Q: The target is Immunity protein 50 of polymorphic toxin system, with this sequence: MTLSMEQVSKVSEAFHRFEDGLIISFEFFYLPNEPLAAQVIFHARDHRIKGNVWKKVKVIVGAVEELSAKIKGNQFNSICSGVRILKFDDVWCVEIDGNYDMDADPTSLAQIREDGELYIIGRQIKILEIED

The starting nanobody is: QVQLVESGGGLAKPGGSLRLSCVATGTSIKGQNLGWYRQAPGKDRELVAEILSLGVTSYADSVKGRFTISRDDAKNAVYLQMSDLKSEDTAVYYCNIEVFSDDPRSFDSTDYWGQGTRVTVSS

The predicted pose of the binder on its target:
């Protein structure tokens, strides 16, 4: 069951786009009899809750068409410019630390492919809270 | 075996209130997405409200401001508080849970549905 852009936007607002959060894992899976899938686990503050409450959030992308990950070994796992979860036609994109003028969202997949270093493009998305 | 049991439906007058409950057995709702759907006679089943595992809620435009979905993971239950009821809210209301695969690498999930509870709003 595919999330709506409204639901995704509300998650993004609740976690302030995961800014100042941490990337726990970035994984992709070639499972038998299943389309390529990928997931990212974030550890970030839930800004809806008074106090400094952190949660682990799993973003799962199914029927992955493309992913890119340029990661240097001495890079910290903190999220600086935020996570964008966007929909272009029938395709979802999850981009981490994309850098765009005036903090604007990219308007096309081509723009993400040109400048993005850490992103997943696929046709299905789910967002879950996980324990630990 | 996963089972969902809805309750709290009935007859209401316009402007009235009802509270629907759905209790799950055979699985935990913790970490899962939950929803309420409805189906009026001669119409397709439509999403009314949804609450994600993260507690994020969404509502159909026709019920925004009048209905509130909530969850109680400790009681394994999901609720729909309906206020300012209108005749167009007359329908059978179904509880839904989307249960994800035990394999942490799988994207697969299964939807489970309750039998429904009838809500009738009339003068």
């Amino acid at each position: 069951m595919t999330l709506s852009m409204e639901q995704v936007s509300k998650v993004s607002e609740a976690f302030h786009r995961f800014e100042d959060g941490l990337i726990i894992s970035f994984e992709f899976f070639y499972l038998p009899n299943e389309p390529l899938a990928a997931q990212v686990i974030f550890h970030a503050r839930d800004h809806r809750i008074k106090g400094n409450v952190w949660k682990k959030v799993k973003v799962i992308v199914g029927a992955v068409e493309e992913l890119s990950a340029k990661i240097k070994g001495n890079q910290f796992n903190s999220i600086c410019s935020g996570v964008r979860i966007l929909k272009f036609d029938d395709v979802w994109c999850v981009e981490i630390d994309g850098n765009y003028d005036m903090d604007a969202d990219p308007t096309s997949l081509a723009q993400i492919r040109e400048d993005g270093e850490l992103y997943i493009i696929g046709r299905q998305i789910k967002i879950l809270e996980i324990e630990d | 075996q996963v089972q969902l049991v809805e309750s709290g439906g009935g007859l209401a007058k316009p402007g009235g209130s009802l509270r629907l409950s759905c209790v799950a057995t055979g699985t935990s709702i913790k970490g899962q997405n939950l929803g309420w759907y409805r189906q009026a006679p001669g119409k397709d089943r439509e999403l009314v409200a949804e609450i994600l595992s993260l507690g994020v809620t969404s509502y159909a435009d026709s019920v925004k401001g009048r209905f509130t979905i909530s969850r109680d993971d400790a009681k394994n239950a999901v609720y729909l508080q309906m206020s300012d009821l209108k005749s167009e809210d007359t329908a059978v209301y179904y509880c839904n849970i989307e249960v994800f695969s035990d394999d942490p690498r799988s994207f697969d999930s299964t939807d489970y549905w309750g039998q429904g509870t009838r809500v009738t709003v009339s003068s």

All structures and effects on binding discussed here are computed predictions, not measurements.

With residues numbered sequentially along each chain, what do the nanobody replacements L52V in CDR2 and F107Y in CDR3 do?

A: Predicted affinity falls sharply. In the starting binder, Leu52 rests against target Leu3, while Phe107 lies across target Ile60 to Gly62 and Gln124 to Lys126. Valine shortens one side chain and tyrosine adds a hydroxyl to the other, but the variant cannot be placed reliably, so the cause is unclear. The start remains the working design.

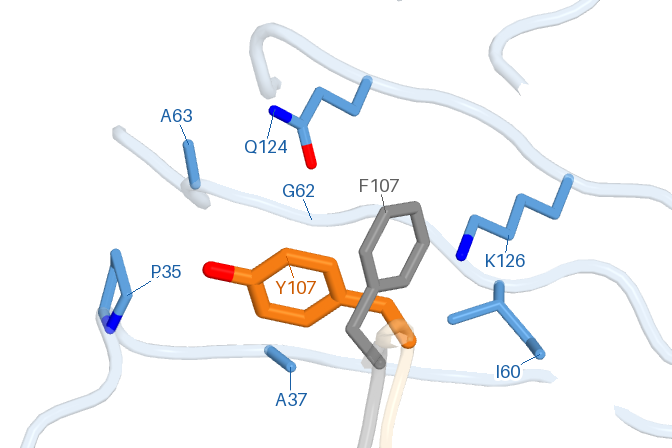
F107Y is shown near target Ile60, Gly62 and Lys126, with the old side chain gray, the new one orange and target residues blue. Each close-up shows one of several predicted models, with close polar atoms joined by dashes; the description keeps to bonds found in a majority of the models.

Q: What about F107Y with K30Y in CDR1?

A: This pair scores far below the working design. Binder Lys30 forms a salt bridge with target Glu131, which an uncharged tyrosine cannot preserve. That may contribute, though no dependable model of the new complex emerges.

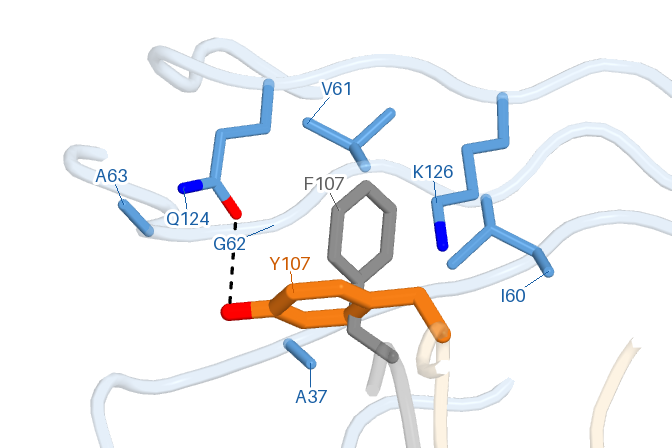
F107Y is shown with target Ala37, Ile60, Val61 and Gln124.

Q: And F107Y with L54F in CDR2?

A: It is predicted to be very damaging. Binder Leu54 nestles among target Val11, Phe15, Val57, Leu128 and Glu129, where a rigid ring may fit poorly. The binding geometry is again uncertain. F107Y is common to these rounds, making it a suspect, but it never appears alone.

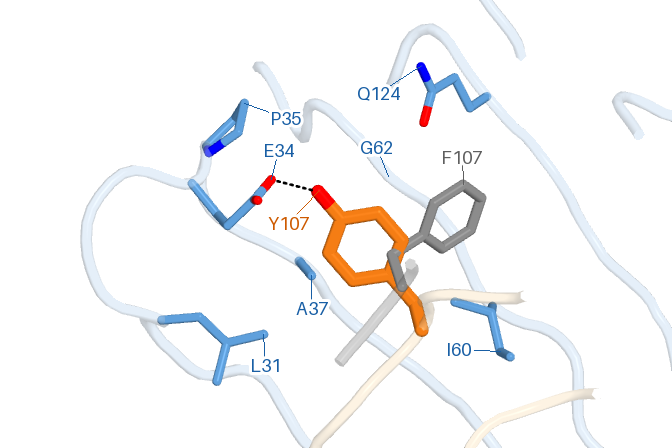
F107Y is shown with target Leu31, Glu34, Pro35 and Ile60.

Q: How do S53H and L54Q, neighbours in CDR2, fare?

A: They underperform in silico. Binder Ser53 hydrogen-bonds to the backbone of target Glu129, and histidine may be too bulky to do likewise. Glutamine brings a polar amide to the largely hydrophobic site of Leu54. Both explanations are inferences, since the variant has no trustworthy placement.

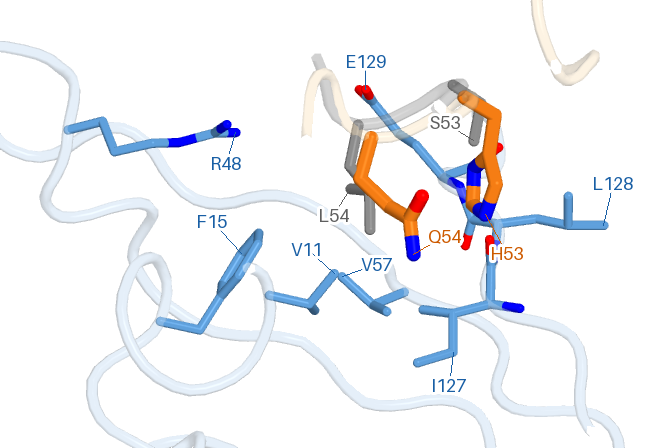
L54Q and S53H are overlaid on the earlier design's pose, near target Val11, Phe15 and Glu129.

Q: What happens with N33D in CDR1 and L54P?

A: Predicted affinity falls steeply. Binder Asn33 only grazes target Ile127 and Leu128, and aspartate would add a charge there. Proline lacks both leucine's reach and a backbone NH, so it could disturb the hydrophobic contacts of position 54 and its backbone hydrogen bond to target Arg48. The new contacts remain unresolved.

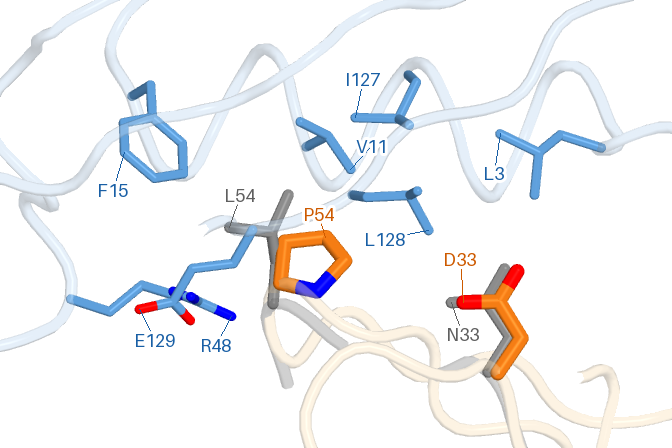
L54P and N33D are overlaid on the earlier design's pose, near target Phe15, Arg48 and Ile127.

Q: What comes of N33W with T57W in CDR2?

A: These replacements are expected to hurt badly. Binder Asn33 has only slight contact, and Thr57 uses its backbone to hydrogen-bond with target Lys10. Two large indole rings may lack room, but the prediction settles on no convincing arrangement that could show this.

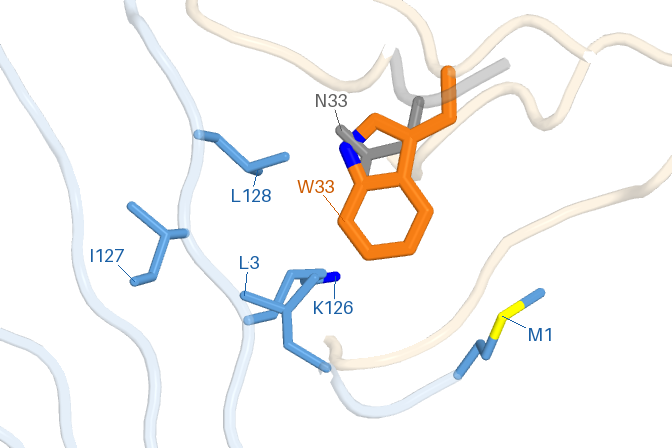
N33W is shown with target Met1, Leu3, Ile127 and Leu128.

Q: How about R105Y and F107H, both in CDR3?

A: The variant scores below the working design, which is still the start. Binder Arg105 leans on target Phe29 and Leu31, and tyrosine trades its flexible, charged chain for a ring. Histidine at 107 is more polar than phenylalanine and may suit target Ile60 less well. The modelled complex is too uncertain to separate these effects.

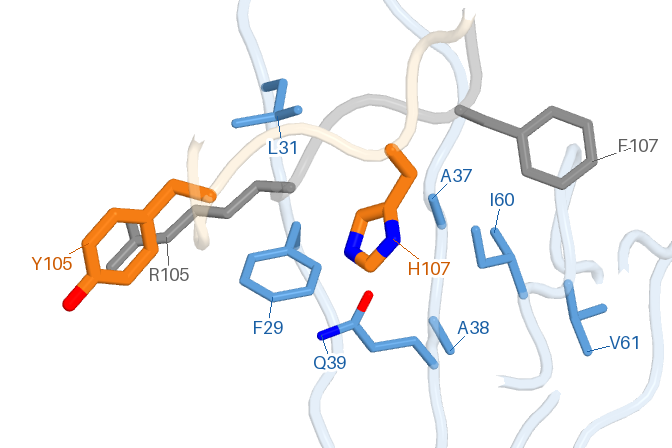
F107H and R105Y are shown with target Phe29, Leu31, Gln39 and Ile60.

Q: What do E50Q in CDR2 and F107V do?

A: Predicted affinity rises, and both enter the working design. Binder Gln50 keeps the hydrogen bond that glutamate makes to target Gln7, without the charge. Val107 retains contact with target Ile60 but exchanges phenylalanine's other partners for Phe29, Ala37 and Gln39.

Elsewhere, binder Asn33 gains a hydrogen bond to the backbone of target Ile127, Phe100 reaches target Ile60, and the Pro104 backbone bonds to target Gln39, while Arg105 loses its packing against target Phe29. The compact valine may let CDR3 settle differently, although the credit belongs to the pair.

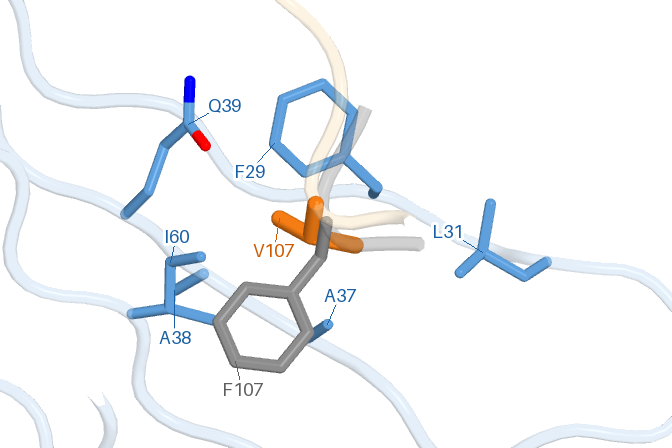
F107V is shown near target Phe29, Ala37, Gln39 and Ile60, with the old binder overlaid on the new pose.

Q: And R105H on its own?

A: It is predicted to be advantageous and is carried forward. In the working design, binder Arg105 only skims target Glu27, Phe29 and Gln39. Histidine sits against Glu27 and hydrogen-bonds to it. Arginine might seem the natural partner for a glutamate, but a short ring apparently places its polar group better here.

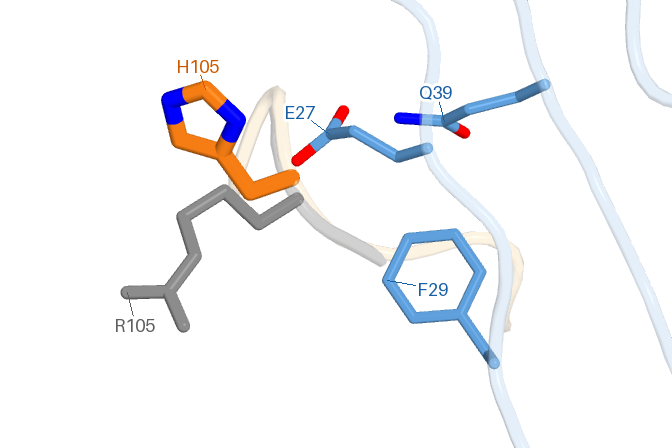
R105H is shown with target Glu27, Phe29 and Gln39.

Q: What is the effect of Q50H with V107L?

A: The pair underperforms heavily in silico. Binder Gln50 now lies against target Met1, and histidine keeps that contact while adding a hydrogen bond to target Gln7. Leu107 holds on to target Ile60 and gains Ala37 and a backbone bond to Lys126, but leaves Phe29 and Gln39.

Binder Asn33 and Glu98 gain contacts with target Met1, yet Asn33 loses its bond to target Ile127, Glu98 its packing against target Lys126, and Phe100 its contact with target Ile60. The new contacts seem not to repay those displaced.

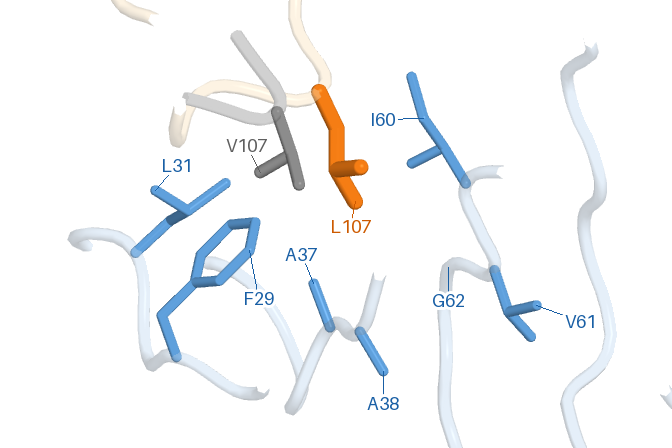
V107L is shown with target Phe29, Ala37 and Ile60.

Q: How does a round with S106Y and V107F in CDR3 turn out?

A: It scores far below the working design. Binder Ser106 bonds through its backbone to target Lys58, whereas tyrosine rests on target Leu31 instead. Phe107 moves from target Phe29 and Gln39 toward Val61, Gly62 and Lys126. Binder Pro104 also loses its backbone bond to target Lys58, and His105 lets go of target Glu27, suggesting that the added bulk displaces this stretch of loop.

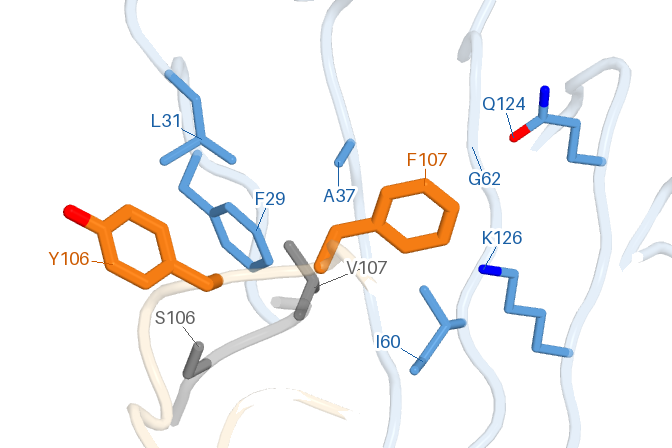
V107F and S106Y are shown with target Phe29, Leu31, Ile60 and Lys126.

Q: What about L34I in CDR1 and S58K in CDR2?

A: Predicted affinity falls. Binder Leu34 has no consistent target contact, and isoleucine merely brushes target Met1. Lysine at binder position 58 lies along target Ser4 and Gln7 but lacks serine's hydrogen bond to Gln7, and binder Leu52 loses a contact with that same glutamine. The lost bond is a plausible cause, though L34I could matter too.

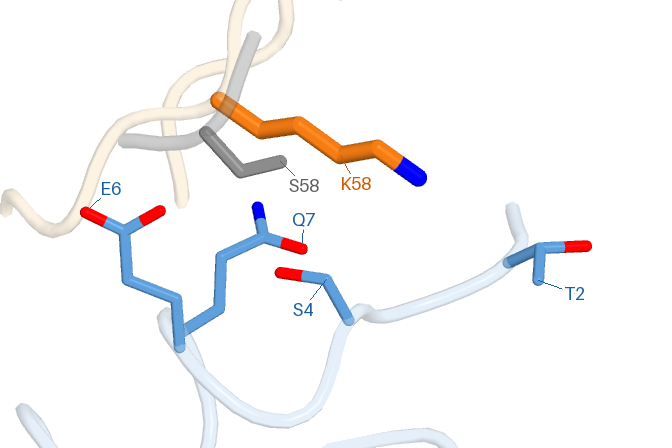
S58K is shown with target Ser4, Glu6 and Gln7.

Q: And N33S with S106N?

A: Together they are expected to hurt. Binder Ser33 touches target Met1 but gives up asparagine's hydrogen bond to the backbone of target Ile127, perhaps because it is shorter. Asn106 preserves the backbone bond to target Lys58, while binder Leu52 again slips off target Gln7. The contacts point more toward position 33, without isolating it.

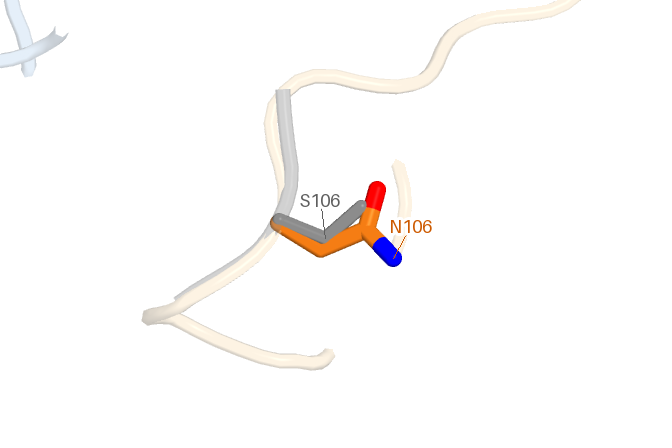
S106N is shown with no target residue close enough to be drawn.

Q: What follows from L54Y and V107Y?

A: The combination is predicted to be severely damaging. Binder Leu54 fits against target Val11, Phe15 and Glu129, and Val107 against target Phe29, Gln39 and Ile60. Large rings with polar tips may overfill both sites, but there is no credible bound arrangement to inspect.

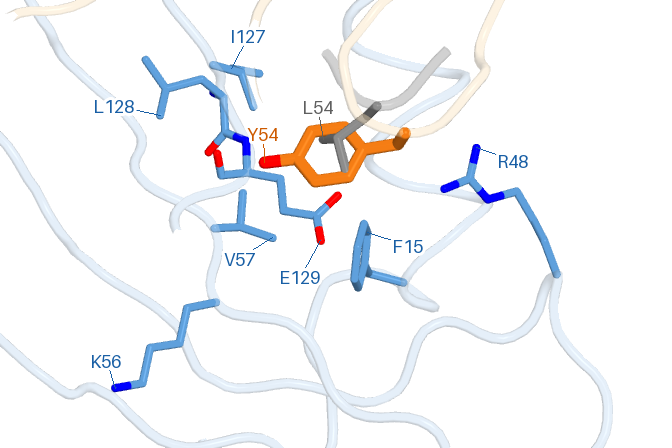
L54Y is shown with target Phe15, Arg48, Val57 and Glu129.

Q: How do G31F in CDR1 and F100H in CDR3 fare?

A: They outperform the working design in silico, and both are kept. Binder Gly31 scarcely reaches target Leu128 and Glu129, whereas phenylalanine spreads over target Glu129, Ile130 and Glu131. His100 retains target Leu128 but gives up Ile60 and Lys126, and binder Ser109 loses a hydrogen bond to that lysine. The surface newly covered by Phe31 may outweigh these losses, and F100H may or may not help by itself.

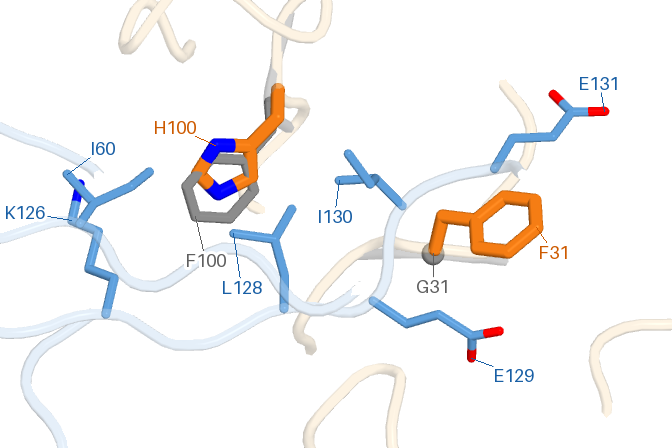
F100H and G31F are shown with target Ile60, Lys126 and Leu128 to Glu131.

Q: What about L54S with D103E in CDR3?

A: Predicted affinity falls a long way. Binder Ser54 keeps the backbone bond to target Arg48 but loses leucine's contacts with target Val11, Phe15, Val57 and Glu129. Either acid at binder position 103 only grazes target Lys58. The likeliest reading is that serine leaves a hydrophobic site unfilled, and the backbone bond cannot compensate.

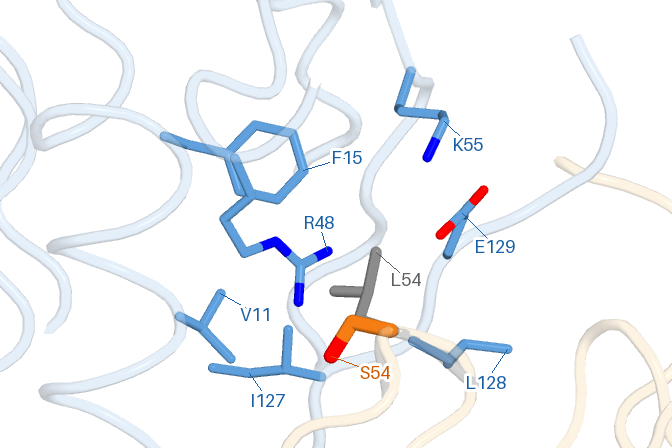
L54S is shown with target Val11, Phe15, Arg48 and Glu129.

Q: What happens when F31G and V107F restore two starting residues?

A: The result scores far below the working design. Glycine surrenders the contacts with target Glu129 to Glu131, and Phe107 returns to its original patch, away from target Phe29 and Gln39. Binder His105 picks up target Phe29, but Asn33 loses its bond to target Ile127, and Glu98 loses both packing and a salt bridge with target Lys126. Either reversal could contribute.

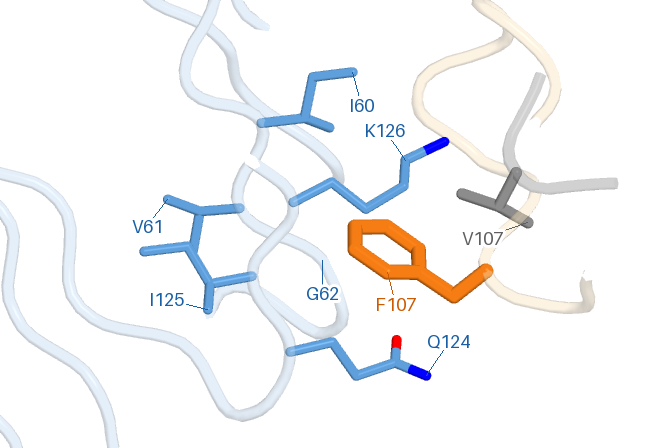
V107F is shown near target Ile60, Gly62, Gln124 and Lys126, with the old binder overlaid on the new pose.

Q: And L52T alone?

A: It underperforms in silico. Binder Leu52 sits against target Leu3, while the shorter, more polar threonine makes only glancing contact with target Leu3 and Ile127. Binder Asn33 also loses its bond to target Ile127, and Glu98 its packing against target Lys126. Leucine therefore seems to support neighbouring contacts as well as its own.

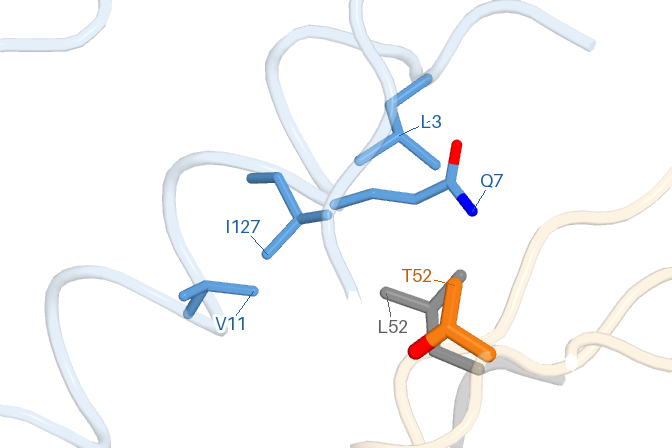
L52T is shown with target Leu3, Gln7, Val11 and Ile127.

Q: Which design is best overall?

A: The working design carrying G31F, E50Q, F100H, R105H and F107V. It scores far above the start, and its interface is predicted with confidence.

Its sequence is: QVQLVESGGGLAKPGGSLRLSCVATGTSIKFQNLGWYRQAPGKDRELVAQILSLGVTSYADSVKGRFTISRDDAKNAVYLQMSDLKSEDTAVYYCNIEVHSDDPHSVDSTDYWGQGTRVTVSS

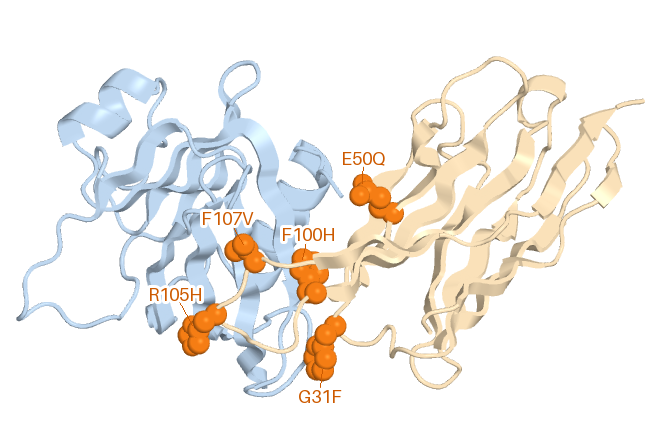
The whole final complex is shown with the target pale blue, the binder pale orange and side chains that differ from the start as orange spheres.

Q: What does this target want from a binder?

A: In CDR2, the predictions favor medium-sized aliphatic side chains: Leu52 against target Leu3, and Leu54 against target Val11, Phe15 and Val57. Around them, small polar Ser53 and Ser58 hydrogen-bond to the target's Glu129 backbone and Gln7, while framework Lys64 pairs with target Glu6.

Along the target's C-terminal stretch, they favor a broad ring at binder position 31, Asn33 reaching the backbone of target Ile127, and an acidic Glu98 opposite target Lys126. In CDR3, they favor His105 beside target Glu27 and a compact Val107 against target Phe29, Gln39 and Ile60, with the loop's backbone bonding to target Gln39 and Lys58.

They disfavor shortening Leu52, putting polar residues, aromatics or proline at 54, and placing anything tried that is larger than valine at 107. Only R105H and L52T are assessed alone, so the other preferences rest on paired replacements and modelled contacts.